Scientist: The target is steroid Delta-isomerase from Actinomycetes, and the binder is an antibody Fv.

Target sequence: MIEQFISATDAMGIVERLAQAKSRQDVTAAMAVYHPDAVLESPPLGTRHAGPEVENAVVGWFAFAPDYTVRVDGHGLHGETLCCCGEISFTPSFTWTGVALNGVRATVPVFMLFRFEDGRVSYESFHFDVAGVARQCGVEASDLVAAS

Starting Fv: VH: QVQLQQSDAELVKPGASVKISCKASGYTDKFPNMHWVKQKPEQGLEWIGYIIPRFGYTKYNEKFKGKATLTADKSSSTAYMQLNSLTSEDSAVYFCKMNSHAYWGQGTTLTVSS VL: DIVMTQSQKFMSTSLGNRVSVTCKASQNVSKYLAWFQQKPGQSPKTLIYSASERFSGVPDRFTGSGSGTDFTLTINNVQSEDLAEYFCQQYYRTPLTFGGGTKLEIK

Modelled complex:
Amino acid sequence: MIEQFISATDAMGIVERLAQAKSRQDVTAAMAVYHPDAVLESPPLGTRHAGPEVENAVVGWFAFAPDYTVRVDGHGLHGETLCCCGEISFTPSFTWTGVALNGVRATVPVFMLFRFEDGRVSYESFHFDVAGVARQCGVEASDLVAAS
Amino acid sequence: QVQLQQSDAELVKPGASVKISCKASGYTDKFPNMHWVKQKPEQGLEWIGYIIPRFGYTKYNEKFKGKATLTADKSSSTAYMQLNSLTSEDSAVYFCKMNSHAYWGQGTTLTVSS
Amino acid sequence: DIVMTQSQKFMSTSLGNRVSVTCKASQNVSKYLAWFQQKPGQSPKTLIYSASERFSGVPDRFTGSGSGTDFTLTINNVQSEDLAEYFCQQYYRTPLTFGGGTKLEIK
Repeated sequence: MIEQFISATDAMGIVERLAQAKSRQDVTAAMAVYHPDAVLESPPLGTRHAGPEVENAVVGWFAFAPDYTVRVDGHGLHGETLCCCGEISFTPSFTWTGVALNGVRATVPVFMLFRFEDGRVSYESFHFDVAGVARQCGVEASDLVAAS
Repeated sequence: QVQLQQSDAELVKPGASVKISCKASGYTDKFPNMHWVKQKPEQGLEWIGYIIPRFGYTKYNEKFKGKATLTADKSSSTAYMQLNSLTSEDSAVYFCKMNSHAYWGQGTTLTVSS
Repeated sequence: DIVMTQSQKFMSTSLGNRVSVTCKASQNVSKYLAWFQQKPGQSPKTLIYSASERFSGVPDRFTGSGSGTDFTLTINNVQSEDLAEYFCQQYYRTPLTFGGGTKLEIK
């Protein structure tokens, strides 16, 4: 049996639907993009959510970055794995330490790795420059990452 | 030790509202997601909804939209469920539950009687 | 909504026996299934989560198995304190839904 991989067009269409859902803070639309068994990691934040817990990650991000936008500048697809690079912009709404933010809308590089199953995102690794956000927003990177 | 302590049983008249509390203690991290469940005698369990207390995010079973309102107070580690426009069909035991599958509260019996 | 079916409403057994309680989901719920025990007059207590993981403090005579749509709670060496009703619940998708329950009688 010859295995059929997702096309680049279909993969980017899924990623665009996810980006649009996140930008309008539509939890239902965002969750519809994820496979029910999905894993969502954010290594800069030290977080990992699996299956039903992915909704917590989505809700948390919407609360933290309510005006989030993303621009994908390039992508590469090999098999079922898509890597995207670009920039994200948002105004952080809180710190975990309670330290005050300066109200600046940060813009930083992002790398995202996606895998797909049944036309849905089965894995996402969300890498952004948290140190860059901290510098632009007048806080320390440790203020933007949940303790333990 | 994780404990969920619910408010006392309520006896109320039709058309009234009631607010049931659930105080969480003994958890080691952030205030956990709080779920609410209805149980009537001789009937099964029904999930009402949950709240993510830090963000005030709620998600409801469609059956209970407009009936139930979930809130939380992070400073007191207490979740609340308000039930509105009560009828005899709302008479039940109501449980809070930590996360989707973890610890259960002791239950709060609600009796709606004229 | 995902319908959870426990076809056995009542089961009767003797002390020391092995019993199996079944639960069927109307669609694939992967391993996101929990089992609860509710003794008469008490609140539910969690026995199993993730289909097969015992919750804290649960005796090892309780075991869970299955994935997808068909799940089983097995009680080995049934004790008198196991007199209870047993419910399954999926937490794969909201609304979370419960099985109708299985009442276990000891005698």

Where is the site?

Colleague: It spans helical, strand and loop residues, including an exposed stretch from P52 to A63 and the aromatics F94 and W96. Target residues have no prefix, while H: and L: mark the antibody's heavy and light chains, each numbered sequentially. Every structure and binding outcome here is computed, not measured.

Scientist: Suppose we swap in H:I52→L/H:R54→F. Is that an upgrade?

Colleague: No, a large predicted downgrade. In the starting design's CDR-H2, H:I52 rests against N56 and V59, and H:R54 against W96. The variant has no reliable pose, and I can't separate the two changes.

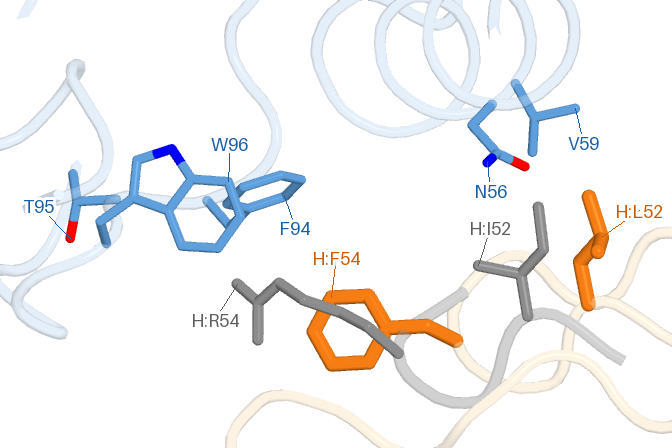
H:I52→L/H:R54→F near N56, V59 and W96, with old side chains gray, new ones orange and target residues blue. Dashes in these pictures mark polar contacts in a single prediction; the text goes by what most predictions agree on, which may be fewer bonds.

Scientist: True or false: H:R54→N binds less tightly than the current lead.

Colleague: True, far less tightly in the prediction, with no dependable pose. Arginine's long side chain can lie along the ring of W96, and asparagine is probably too short to replace it.

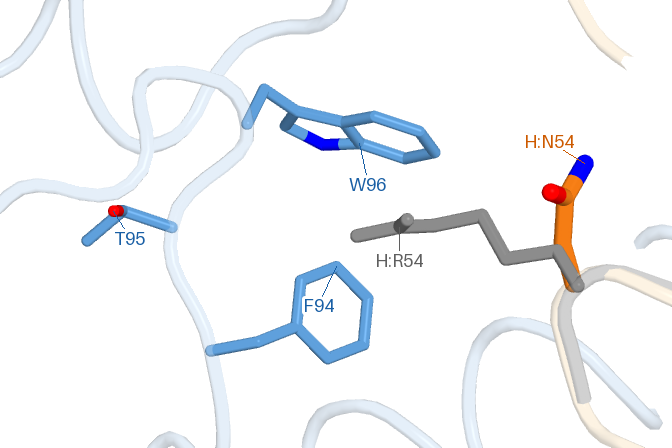
H:R54→N overlaid on the earlier pose, beside F94, T95 and W96.

Scientist: Does H:Y57→G gain or lose affinity?

Colleague: It loses a great deal of predicted affinity. This CDR-H2 tyrosine covers V27 and V59. No clear binding mode emerges with glycine, which presumably leaves those greasy side chains bare and loosens the loop.

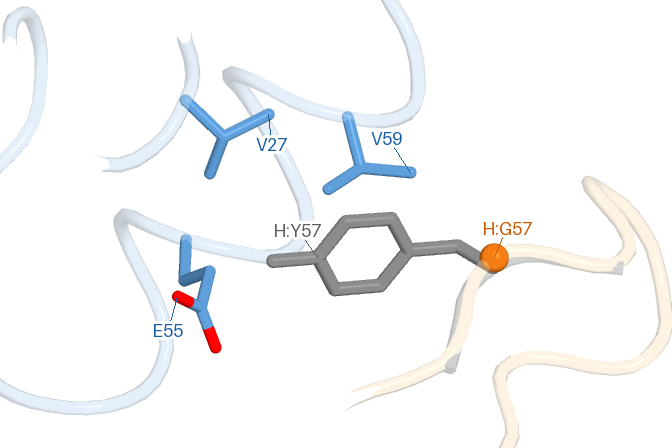
H:Y57→G overlaid on the earlier pose, beside V27, E55 and V59.

Scientist: Does L:Y92→R improve affinity?

Colleague: No, predicted affinity drops sharply, and the pose becomes uncertain. L:Y92 in CDR-L3 lies against P36. Aromatic rings pair well with proline, and a flexible, charged arginine may be a poor substitute.

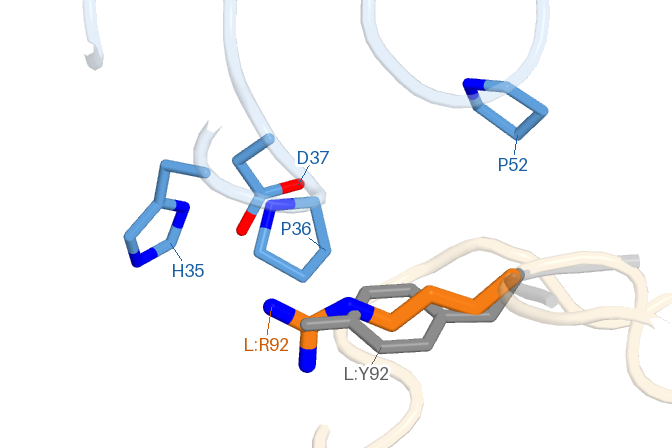
L:Y92→R overlaid on the earlier pose, beside H35, P36 and D37.

Scientist: Should H:I52→T/L:Y91→L bind worse than the current lead?

Colleague: Yes, it is expected to bind much worse. Threonine offers N56 and V59 less nonpolar surface, while leucine removes the CDR-L3 ring that touches P52. Either could matter, and there is no trustworthy pose to consult.

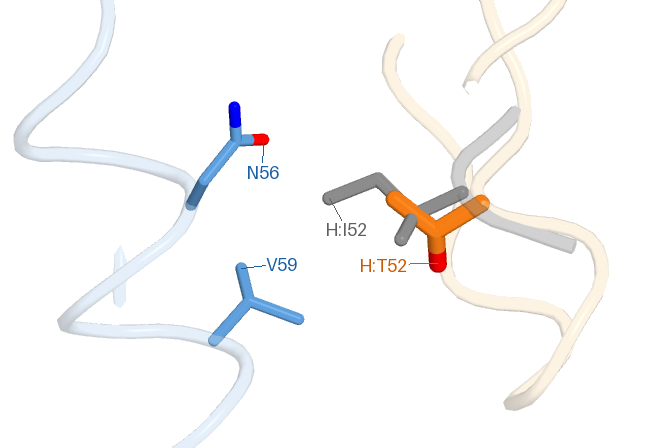
H:I52→T overlaid on the earlier pose, beside N56 and V59.

Scientist: Would H:K30→P/H:N33→S be an upgrade?

Colleague: Yes, a predicted upgrade, and it becomes the current lead. Both positions are in CDR-H1. H:K30 has no stable contact, whereas the proline meets W96 and A146. The serine gives up H:N33's hydrogen bond and only grazes N56, but H:F31 now settles against N56 and W96. L:R93 also no longer sits near the like charge of R120. Better packing may outweigh the lost bond, though neither change alone can take the credit.

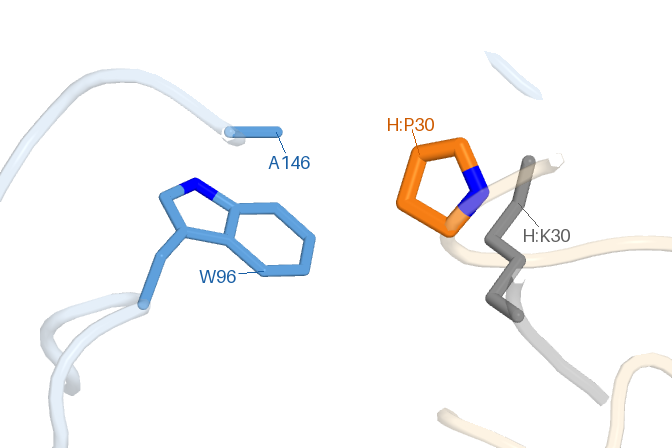
H:K30→P with W96 and A146.

Scientist: True or false: H:F55→S/L:Y32→Q binds less tightly than that new lead.

Colleague: True, the computed binding is far weaker, without a settled pose. H:F55 in CDR-H2 covers V59, G60, A63 and F94, and L:Y32 in CDR-L1 covers D37, G51 and P52. Trading both rings for smaller polar groups probably strips packing from both chains.

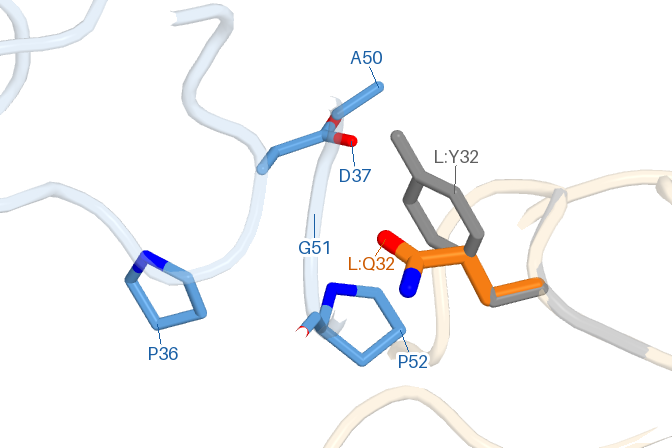
L:Y32→Q overlaid on the earlier pose, beside D37, G51 and P52.

Scientist: Does L:S30→G/L:Y92→H gain or lose affinity?

Colleague: It loses heavily in the prediction, and its placement is unclear. Glycine lacks the hydroxyl that L:S30 in CDR-L1 uses to hydrogen-bond with D37, and histidine offers P36 a smaller, more polar ring. Either loss could be responsible.

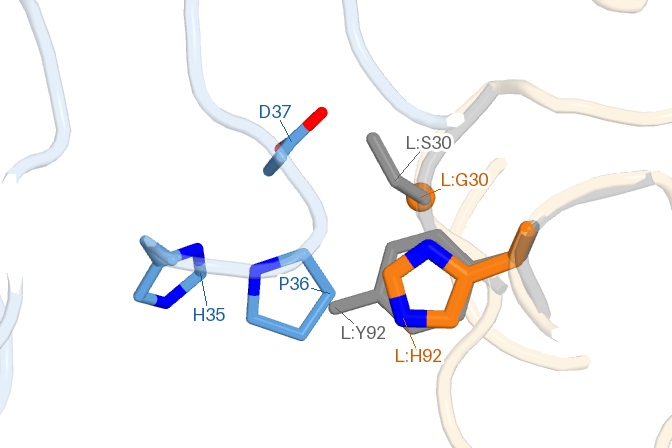
L:S30→G/L:Y92→H overlaid on the earlier pose, beside H35, P36 and D37.

Scientist: Does L:Y32→W improve affinity?

Colleague: Yes, predicted affinity improves greatly, making this the current lead. The tyrosine lies against D37, G51 and P52. Tryptophan keeps G51 and P52, reaches A50 and hydrogen-bonds to D37. This is a single change, so the gain belongs to it. The site seems to suit a broad ring that also carries a hydrogen-bond donor.

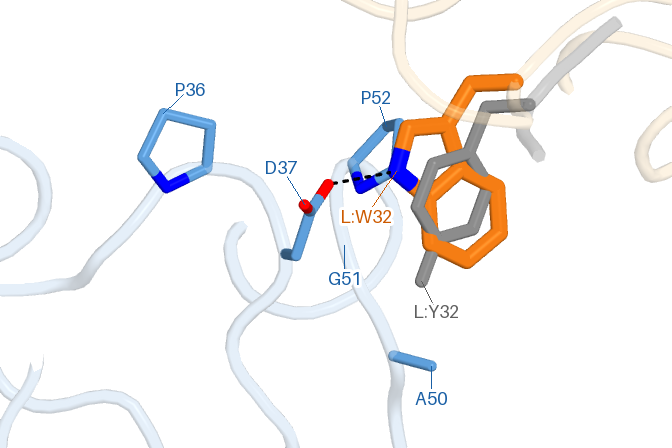
L:Y32→W with D37, A50, G51 and P52.

Scientist: Should H:I52→L/H:S100→R bind worse than the current lead?

Colleague: Yes, far worse by prediction, with no convincing pose. H:I52 touches N56 and V59, while H:S100 in CDR-H3 has no lasting target contact. A bulky arginine might disturb the neighboring loops, but the leucine's part is unresolved.

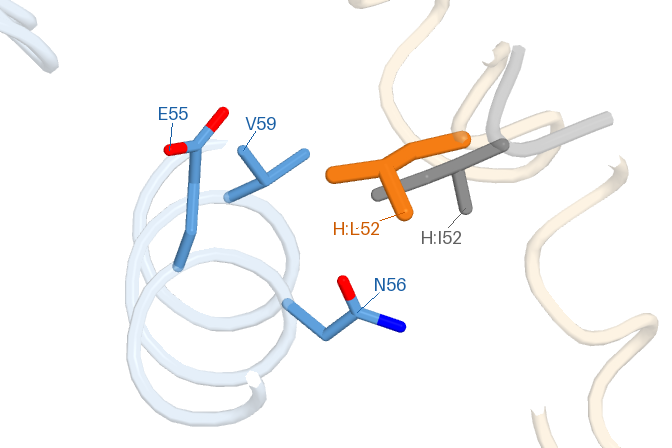
H:I52→L overlaid on the earlier pose, beside E55, N56 and V59.

Scientist: Suppose we try H:R54→F/L:S52→T. An upgrade?

Colleague: No, a steep downgrade in modelled binding. Phenylalanine touches F94 and W96, just as the lead's arginine does, and CDR-L2 position L:52 stays off the target either way. H:F31 trades packing on N56 for a backbone hydrogen bond to it, and H:Y57 loses its packing against E55. Those shifts don't readily explain so large a drop.

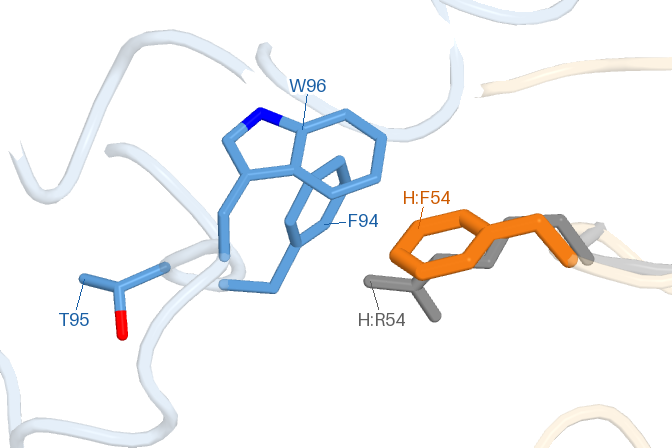
H:R54→F with F94, T95 and W96.

Scientist: True or false: H:I52→L/L:E53→K binds less tightly than the current lead.

Colleague: True, it is predicted to be weaker. Leucine keeps isoleucine's contacts with N56 and V59, and H:F31 gains a backbone hydrogen bond to N56. The charge reversal in CDR-L2 involves no steady target contact before or after, so the contacts leave this loss unexplained.

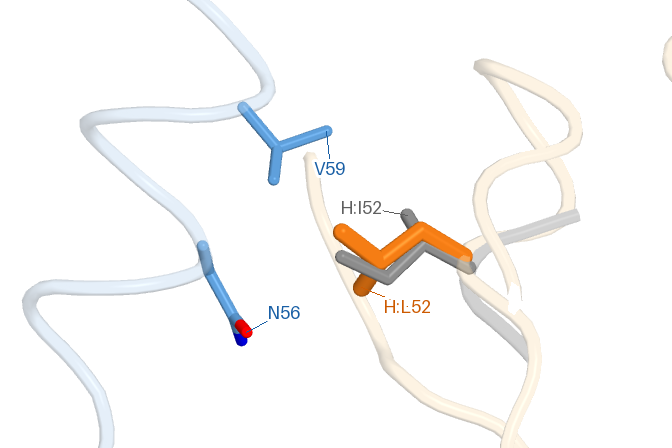
H:I52→L with N56 and V59.

Scientist: Does H:P32→D/H:I52→L gain or lose affinity?

Colleague: It gains predicted affinity and becomes the current lead. H:P32 in CDR-H1 only brushes N56, the aspartate has no steady contact, and leucine again meets N56 and V59. Nearby, H:F31 picks up H49 and a backbone hydrogen bond to N56, and H:F55 reaches W96, although H:Y57 loses its hydrogen bond and packing with E55. Removing proline may let the loop settle differently. Since H:I52→L also appears in variants that fare worse, its effect probably depends on its company.

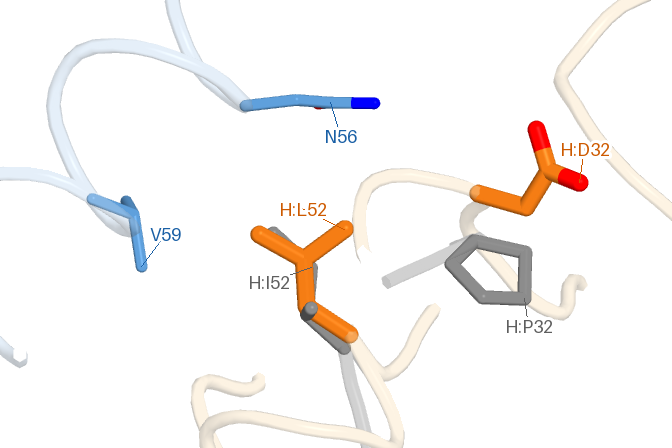
H:P32→D/H:I52→L with N56 and V59.

Scientist: Does H:F55→K/H:Y57→S improve affinity?

Colleague: No, computed affinity falls steeply, and no firm pose remains. H:F55 covers V59, G60, A63, F94 and W96, while H:Y57 covers V27 and V59. A charged lysine and a small serine likely suit this nonpolar surface poorly.

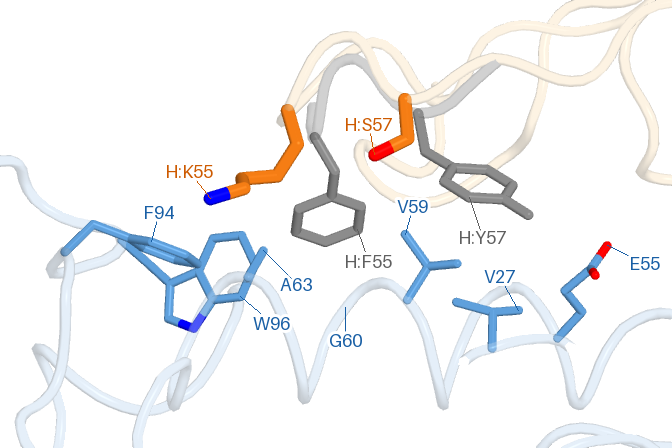
H:F55→K/H:Y57→S overlaid on the earlier pose, beside V27, V59, A63, F94 and W96.

Scientist: Which design is best overall?

Colleague: The one carrying H:K30→P/H:P32→D/H:N33→S/H:I52→L/L:Y32→W. It is predicted to bind far better than the start, with a confidently modelled interface.

Its sequence: VH: QVQLQQSDAELVKPGASVKISCKASGYTDPFDSMHWVKQKPEQGLEWIGYILPRFGYTKYNEKFKGKATLTADKSSSTAYMQLNSLTSEDSAVYFCKMNSHAYWGQGTTLTVSS VL: DIVMTQSQKFMSTSLGNRVSVTCKASQNVSKWLAWFQQKPGQSPKTLIYSASERFSGVPDRFTGSGSGTDFTLTINNVQSEDLAEYFCQQYYRTPLTFGGGTKLEIK

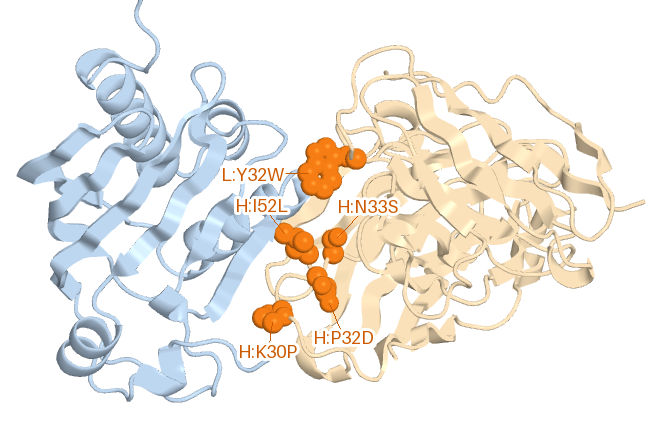
The final complex, with the target pale blue, the binder pale orange and changed side chains as orange spheres.

Scientist: So what does this target want from a binder?

Colleague: The predictions favor broad aromatic packing. On the heavy chain, that means H:F55 and H:Y57 over the patch around V59, and H:F31 against H49, N56 and A57. Alongside them go an aliphatic side chain at H:52, H:P30 against W96, and the long H:R54 along F94 and W96.

On the light chain, they favor L:W32 across A50, G51 and P52, with hydrogen bonds to D37 and the backbone of P36. L:Y91 and L:Y92 supply rings for P52 and P36. The acidic residues take polar partners: L:S30 hydrogen-bonds to D37, while E55 gets a hydrogen bond from H:Y50 and a salt bridge from H:K59.

The predictions argue against replacing the contacting rings with small or charged side chains, or shortening H:R54, though several of those preferences rest only on paired changes.